The target is the bacterial mRNA interferase HigB; residues are numbered sequentially along each chain shown.

Target sequence: MHIISQKKLRDFWTIQPKAELDLRKWYAFVRRCHWRNSADIKAVFATASFFRGNRVVFNIGGNNFRLVVKMVYQSFRVYVRFVGTHAEYDRIDAETI

Starting binder, a nanobody: QVQLQESGGGLVQAGGSLRLSCAASGGTSSILTMAWFRQAPGKAREFAAGIITSDGRTDYEDSVKGRFTISRDNAKNTMYLQMNSLKPEDTAVYYCAALRMPFRGLGIREEFVDYWGKGTQVTVSS

Folding the sequences together gives this model.
């Protein structure tokens, strides 16, 4: 998958260093994936949540962090929409952010 | 810091059974996947079985399917590996592994393991 962008991940782990290792693992793994649908994601991420508009929410670093992406399966693109703490995620709408 | 301690390894005859345990302590709420890896003599360390801590979904390497059963006691933070119909080729050091990422299936890779146990030897004699 082509991930847009690592900068959003890096900006977050600069202020939240506890997320760096797990976000780097997520990035490294997903870059090598060729996801065509949500079933391909469920096959390798047990706790991924799926919303309208090809939105996917990943758990990062146990229950501490949430990563929201928008999938464009046709072009193998992953758009980073949000990364934050569990508490910060509770204040956003995953479908629209 | 998460610490993992294996127990239950030993010597067993082919066709026999053995139950491994892995007790997790420390910040265990951050663990989303637990797994068993094994390293046979002269081989790379390989995935054997995995379990998701939130819902108990399991994954197995093909050579152990139907013979090994992974389980977890949430109250004790303890993972088990029931090994039945053991073969000499099951001889290995078995490692408990914990992941902070909810990887399953092909996502359970050695490079993504956050915490390792010291390993326990399993020897299956013919």
């Amino acid at each position: 998958m082509h991930i847009i962008s690592q900068k959003k991940l890096r900006d977050f782990w600069t202020i939240q260093p506890k997320a760096e290792l797990d976000l780097r693992k997520w990035y490294a793994f997903v870059r090598r994936c060729h996801w065509r649908n949500s079933a391909d994601i469920k096959a390798v991420f047990a706790t991924a949540s799926f919303f309208r508009g090809n939105r996917v929410v990943f758990n990062i670093g146990g229950n501490n962090f949430r990563l929201v992406v928008k999938m464009v399966y046709q072009s193998f693109r992953v758009y980073v929409r949000f990364v934050g703490t569990h508490a910060e995620y509770d204040r956003i709408d995953a479908e629209t952010i | 810091q998460v610490q993992l301690q294996e127990s239950g390894g030993g010597l067993v005859q082919a066709g026999g059974s053995l139950r491994l345990s892995c007790a997790a302590s420390g910040g265990t709420s951050s663990i989303l996947t637990m797994a068993w890896f094994r390293q046979a003599p002269g081989k790379a360390r390989e995935f054997a079985a995995g379990i998701i801590t939130s819902d108990g979904r399991t994954d197995y390497e093909d050579s152990v399917k139907g013979r090994f059963t992974i389980s977890r006691d949430n109250a004790k933070n303890t993972m088990y590996l029931q090994m039945n119909s053991l073969k000499p080729e099951d001889t290995a050091v078995y490692y408990c592994a914990a992941l902070r990422m909810p990887f399953r299936g092909l996502g359970i890779r050695e490079e993504f393991v956050d915490y390792w146990g010291k390993g326990t030897q399993v020897t299956v004699s013919s």

Every structure and binding outcome described here was generated by a prediction model; none was measured.

## D114->W

D114->W vs. the parent, here the starting design: predicted weaker. Position 114 lies late in CDR3, the long loop that makes most of the contacts. In the parent, D114 formed a salt bridge with the target's K25, while sitting near the like-charged D22. The model found no reliable placement for W114. A plausible reason is that tryptophan is bulky and uncharged, so it cannot replace the salt bridge. The parent was kept.

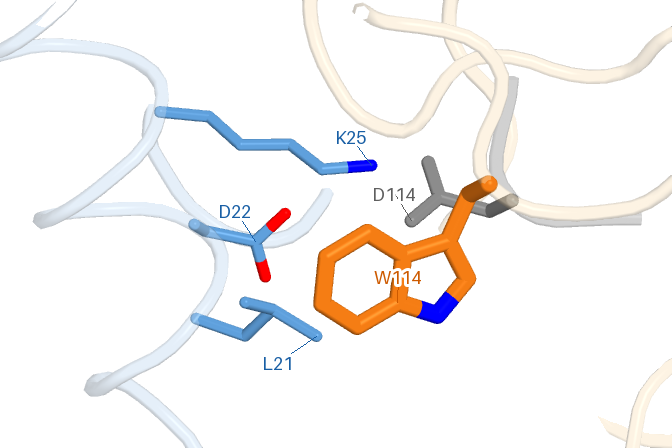
Close-up of D114->W, with the old side chain in gray, the new one in orange and the target's L21, D22 and K25 in blue. The close-ups each come from a single predicted structure, whose polar contacts are dashed; a bond that most other predictions lack is treated as absent in the text.

## F112->D

With the parent as the baseline, F112->D was predicted to lower affinity for the target. F112, also in CDR3, packed against the target's K25 and F29, and its backbone hydrogen-bonded to K25. The position of D112 could not be modelled with confidence. Aspartate is small and charged, so it probably could not replace an aromatic ring beside F29. The parent stayed unchanged.

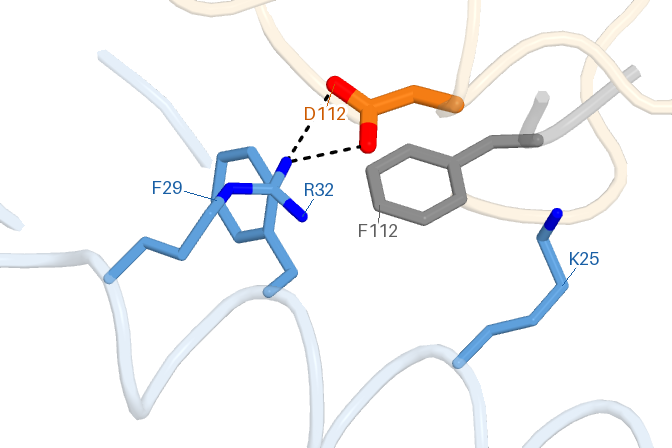
Close-up of F112->D with the target's K25, F29 and R32.

## F103->L

After F103->L, the binder was predicted to bind tighter. F103, in the middle of CDR3, packed on the target's F29 and F45, and L103 kept both contacts. Elsewhere, the binder's E111 gained a salt bridge with the target's R32. M101 picked up K25 but gave up D22 and I60, and R100 lost a backbone hydrogen bond with G62. The smaller leucine may have let the loop settle differently while remaining hydrophobic. L103 was carried into the new parent.

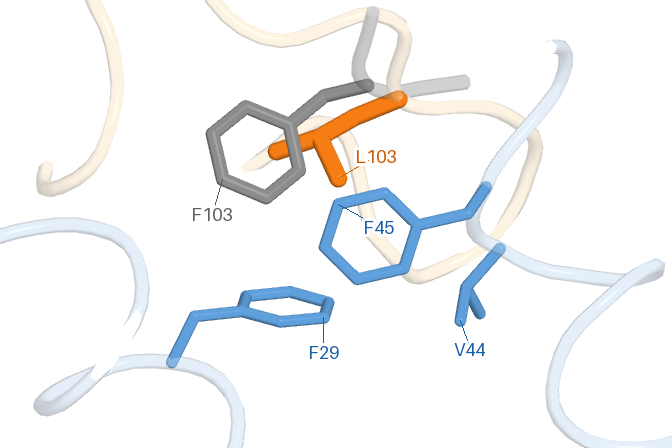
Close-up of F103->L with the target's F29, V44 and F45.

## E111->P and D114->L

E111->P with D114->L vs. the parent: predicted far weaker. In the parent, E111 and D114 formed salt bridges with the target's R32 and K25 respectively. Neither replacement was placed confidently. Proline and leucine are both uncharged, so the pair probably gave up both charge pairings. The two swaps came together, and their shares cannot be separated. The parent was retained.

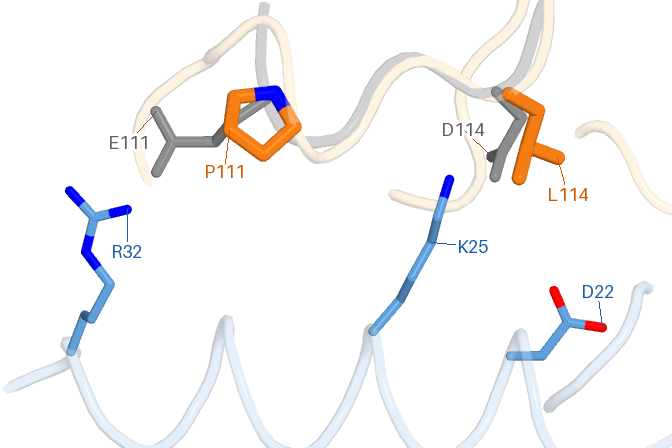
Close-up of E111->P and D114->L, the variant laid onto the earlier design's pose, with the target's D22, K25 and R32.

## R100->V and E111->R

With the parent as the baseline, R100->V plus E111->R was predicted to lower affinity for the target by a large margin. R100, near the start of CDR3, had a salt bridge with the target's D22, and E111 had one with R32. Neither new side chain had a dependable position. Valine carries no charge, and R111 would bring a positive charge towards the positive R32, which likely hurt. The variant does not show which swap mattered more, and the parent stood.

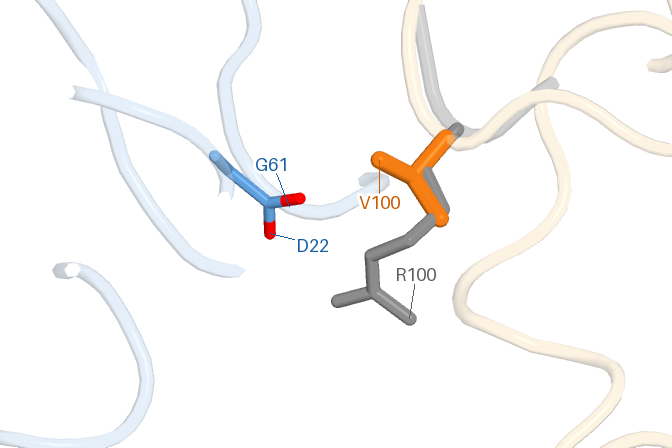
Close-up of R100->V with the target's D22 and G61.

## R104->G and E111->Q

After R104->G and E111->Q, the binder was predicted to bind much more loosely. R104, in mid-CDR3, packed on the target's V44 and A46 and shared a backbone-to-backbone hydrogen bond with V44. E111 again held R32. Both replacements were left without a trustworthy pose. Glycine has no side chain to pack, and glutamine is polar but uncharged, so both changes could plausibly cost contacts. The loss belongs to the pair, and the parent remained in place.

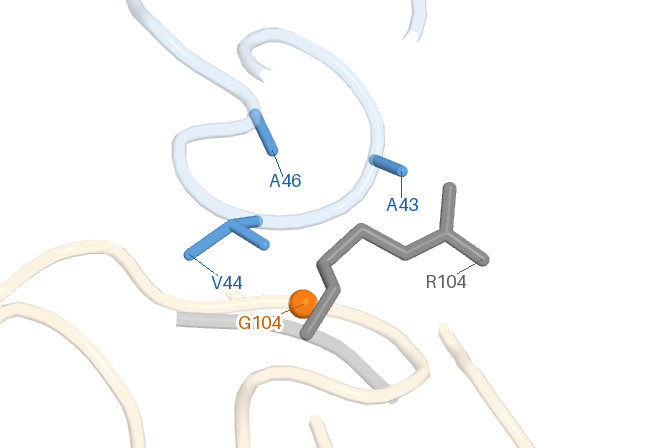
Close-up of R104->G with the target's A43, V44 and A46.

## M101->F

M101->F vs. the parent: predicted far weaker. M101, the CDR3 neighbor of R100, packed on the target's K25 and W26. F101 had no confidently modelled position. An aromatic ring should in principle suit W26, so the contacts do not explain the loss; the bulkier side chain may not have fitted this loop. The parent kept its methionine.

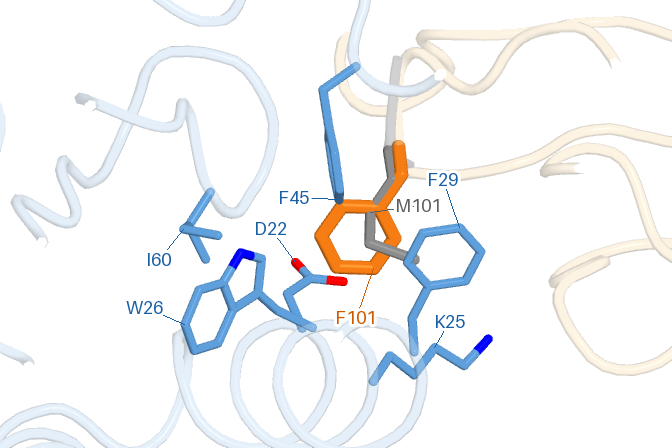
Close-up of M101->F with the target's D22, K25, W26, F29, F45 and I60.

## M101->F and P102->A

With the parent as the baseline, M101->F plus P102->A was predicted to raise affinity for the target. F101 now packed on the target's D22, K25, W26, F45 and I60. A102 kept the backbone-to-backbone hydrogen bond with A46 and the packing on T47, but dropped P102's contact with F45. R100 regained its backbone bond with G62, while R57 lost its packing on A46. Since F101 fared badly beside P102, the smaller alanine probably gave the ring room; alanine alone was not tried. Both swaps entered the new parent.

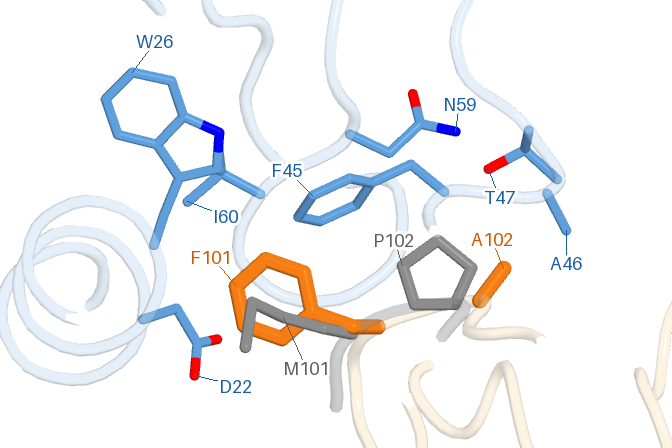
Close-up of M101->F and P102->A with the target's D22, W26, F45, A46, T47, N59 and I60.

## S54->G and D114->N

After S54->G and D114->N, the binder was predicted to bind tighter. S54, in CDR2, had only grazed the target's T47, and G54 made no lasting contact. D114 had its salt bridge with K25 but also sat near the negative D22; N114 instead hydrogen-bonded to D22. The backbone of V113 gained a hydrogen bond to K25. Removing the like-charge clash with D22 may have outweighed the lost salt bridge, though the swaps were not tested apart. Both joined the parent.

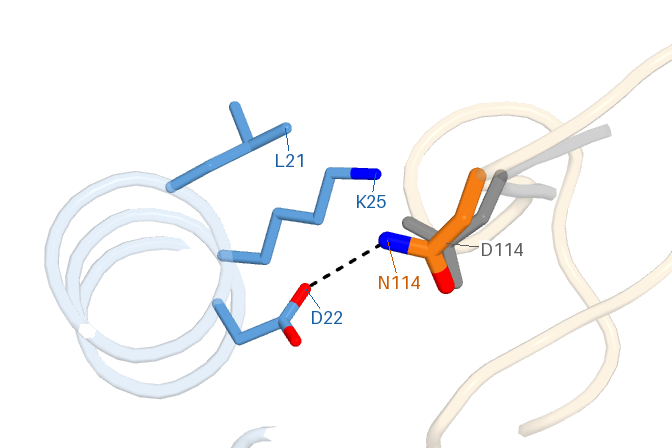
Close-up of D114->N with the target's L21, D22 and K25.

## L32->V and R57->F

L32->V with R57->F vs. the parent: predicted far weaker. L32, in CDR1, packed on the target's G62, and V32 only just reached it. R57, in CDR2, was already at the edge of A46, and F57 had no stable contact. Valine is shorter than leucine, which may account for the thinner packing, but these small changes do not explain so large a drop. Neither swap was kept.

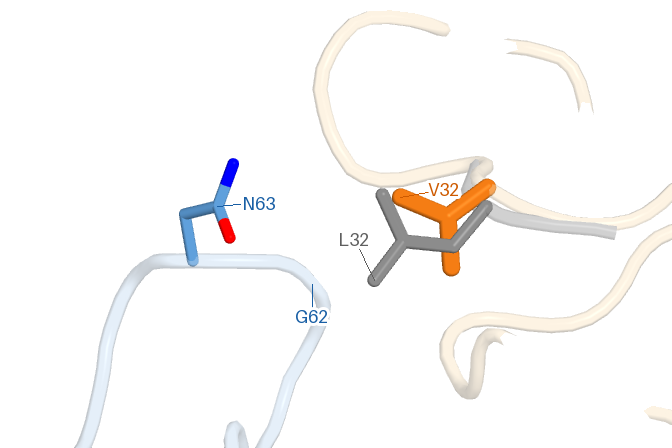
Close-up of L32->V with the target's G62 and N63.

## R104->A and F112->Y

With the parent as the baseline, R104->A plus F112->Y was predicted to lower affinity for the target by a large margin. R104 packed on the target's A46 and bonded backbone to backbone with V44; F112 packed on K25 and F29. The model was unsure of both new side chains. Alanine is much shorter than arginine, and tyrosine adds a polar hydroxyl to the ring, so either could have disturbed the packing. The parent was unchanged.

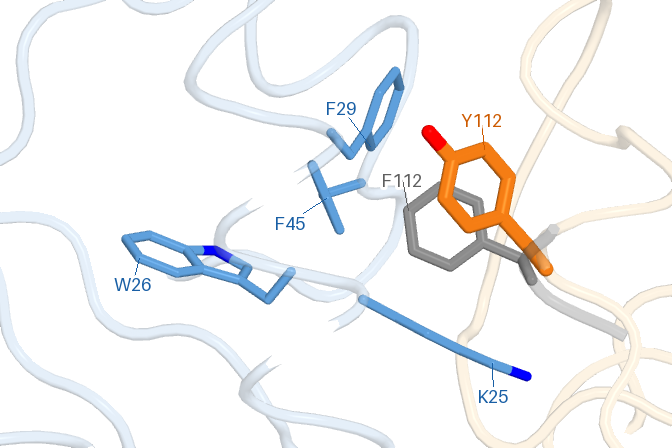
Close-up of F112->Y with the target's K25, W26, F29 and F45.

## R57->K

After R57->K, the binder was predicted to bind as before. R57 in CDR2 had only a marginal contact with the target's A46, and K57 held no steady one. Lysine preserves the positive charge, and there was little contact to lose, which fits the unchanged prediction. With no gain, the parent kept R57.

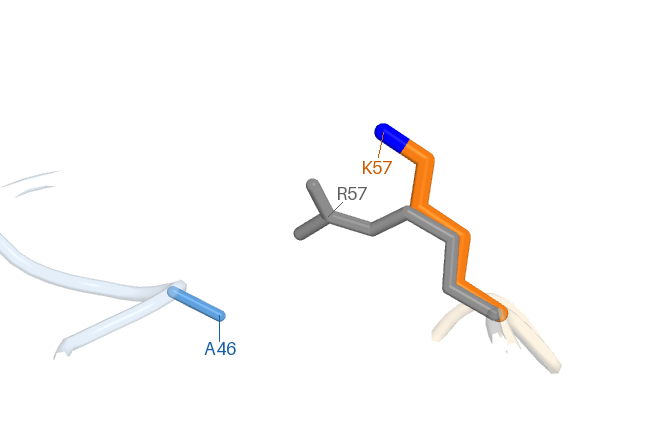
Close-up of R57->K with the target's A46.

## E111->R and F112->Y

E111->R with F112->Y vs. the parent: predicted far weaker. E111 paired with the target's R32, and F112 packed on K25 and F29. Neither R111 nor Y112 was positioned with confidence. Arginine reverses the charge opposite R32, replacing attraction with likely repulsion. The tyrosine's share remains unknown, and the parent was kept.

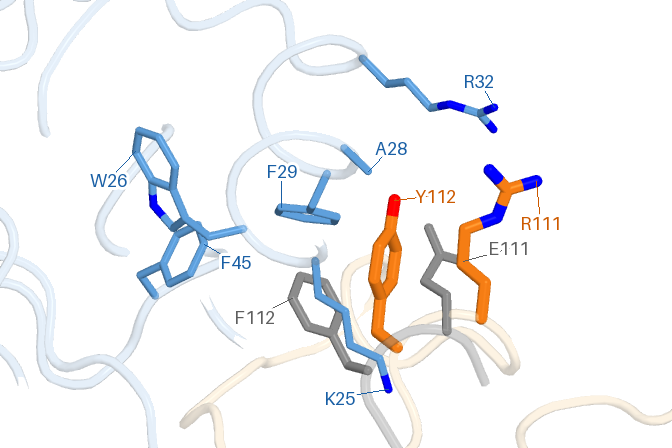
Close-up of F112->Y and E111->R with the target's K25, W26, A28, F29, R32 and F45.

## E111->S and V113->L

With the parent as the baseline, E111->S plus V113->L was predicted to lower affinity for the target by a large margin. S111 lost the salt bridge with the target's R32 and made only a faint contact with K25. L113 retained the backbone hydrogen bond to K25 that V113 had made. The contacts therefore point towards the uncharged serine, although the larger leucine cannot be cleared. The parent stood.

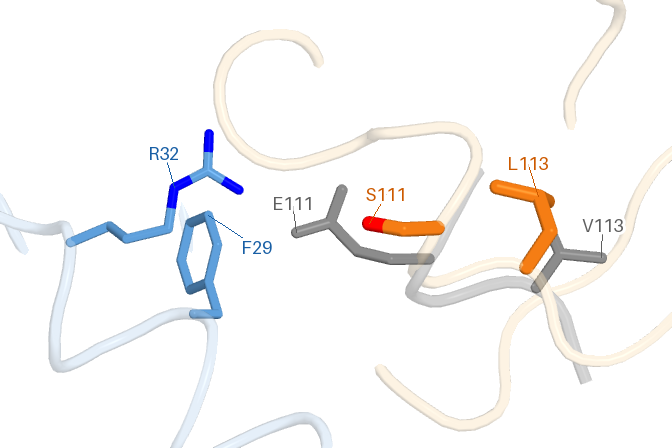
Close-up of E111->S and V113->L with the target's F29 and R32.

## L32->I and G105->D

After L32->I and G105->D, the binder was predicted to bind much more loosely. L32 in CDR1 packed on the target's G62, while G105 in CDR3 lightly touched A43. Neither replacement had a clear modelled position. Isoleucine is close to leucine in size and polarity, so the bulkier, charged aspartate is the likelier culprit, but the pair leaves this open. The parent was retained.

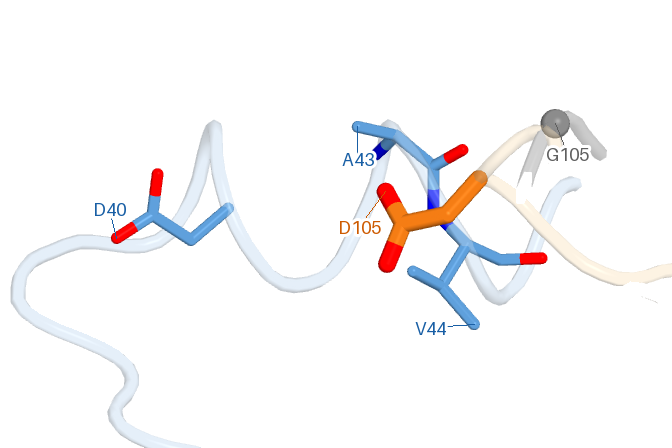
Close-up of G105->D, the variant laid onto the earlier design's pose, with the target's D40, A43 and V44.

## A102->L and N114->S

A102->L with N114->S vs. the parent: predicted far weaker. A102 packed on the target's T47 and bonded backbone to backbone with A46; N114 hydrogen-bonded to D22. Both new side chains lacked a firm placement. Leucine is bulkier than alanine, and serine is shorter than asparagine, so one may crowd and the other fall short. Neither swap was adopted.

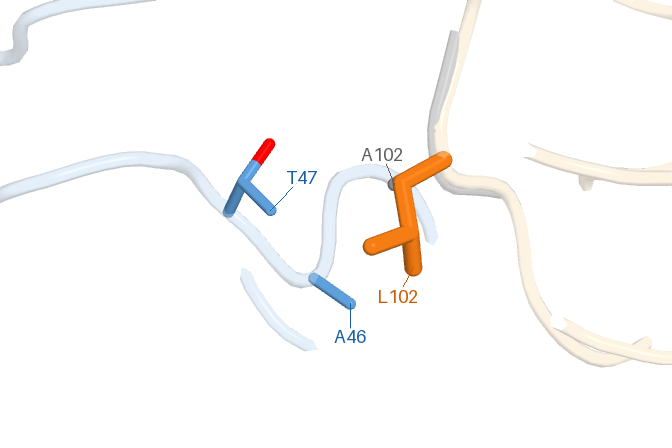
Close-up of A102->L with the target's A46 and T47.

## G107->M

With the parent as the baseline, G107->M was predicted to lower affinity for the target by a large margin. G107, in CDR3, barely met the target's F29 and V44, whereas M107 packed on both. Yet F101 lost I60 while gaining K25, and R109 lost F29. The long side chain may have pushed its neighbors aside, though the contacts only partly explain the size of the loss. The parent kept its glycine.

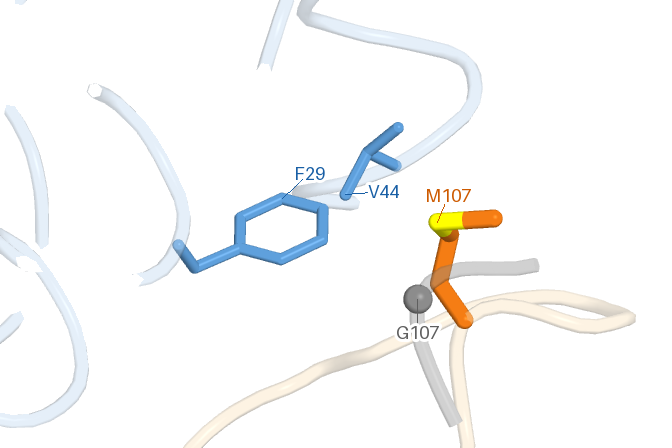
Close-up of G107->M with the target's F29 and V44.

## A102->D

After A102->D, the binder was predicted to bind much more loosely. D102 kept the backbone-to-backbone bond with the target's A46, packed on A46 and T47, and added a hydrogen bond to T47. Meanwhile F101 lost W26, F45 and I60, gaining only K25. The larger, charged aspartate probably disturbed the neighboring ring, at a cost its own new contacts did not repay. The parent stayed as it was.

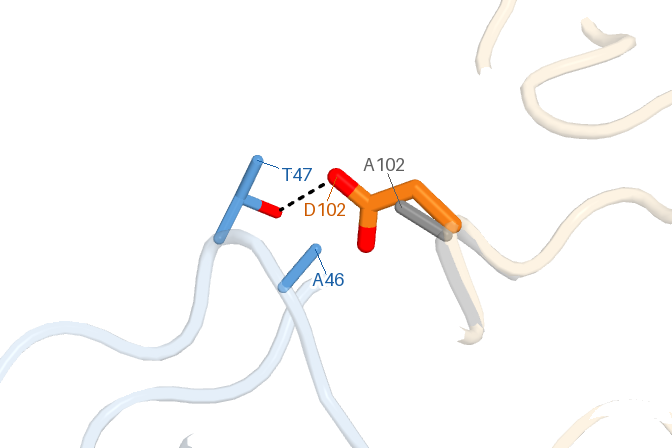
Close-up of A102->D with the target's A46 and T47.

## The best design

The best design carries S54->G, M101->F, P102->A, F103->L and D114->N, and is predicted to bind far more strongly than the starting nanobody.

Final binder sequence: QVQLQESGGGLVQAGGSLRLSCAASGGTSSILTMAWFRQAPGKAREFAAGIITGDGRTDYEDSVKGRFTISRDNAKNTMYLQMNSLKPEDTAVYYCAALRFALRGLGIREEFVNYWGKGTQVTVSS

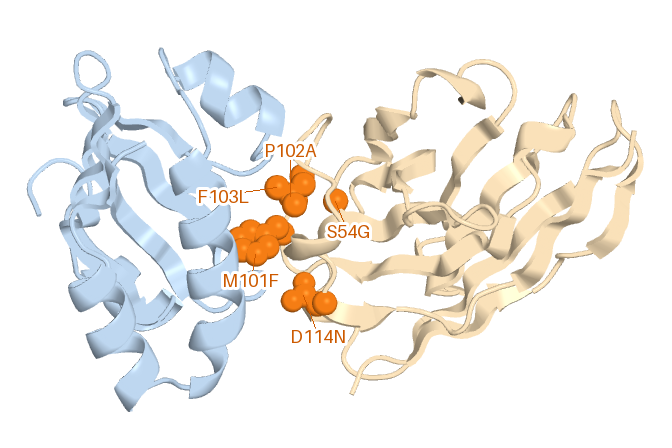
The whole final complex, with the target in pale blue, the binder in pale orange and the side chains that differ from the start as orange spheres.

## What this target wants from a binder

The predictions favor a CDR3 that joins a hydrophobic center to well-matched charges. At 101, phenylalanine suits the target's W26, F45 and I60, but only with a small neighbor: it failed beside P102 and succeeded beside A102. Leucine and aspartate at 102 both did badly, the leucine in a pair. At 103, leucine was preferred to phenylalanine.

Position 111 favors a negative charge facing the target's R32. Proline, glutamine, serine and arginine all accompanied large predicted losses, though always alongside another swap. Position 112 favors phenylalanine against K25 and F29; aspartate was predicted weaker, and tyrosine appeared only in failing pairs. At 114, asparagine can hydrogen-bond to D22, while tryptophan was predicted weaker and leucine and serine failed in pairs.

Arginines at 100 and 104 and leucine at 32 look worth keeping, on paired evidence only. Position 57 accepts lysine as readily as arginine.

Avoid bulk at G107, and be wary of it at G105, where the evidence is paired. Avoid judging a swap by its own contacts alone: M107 and D102 each gained some, yet the predicted binding fell sharply as F101 lost part of its packing.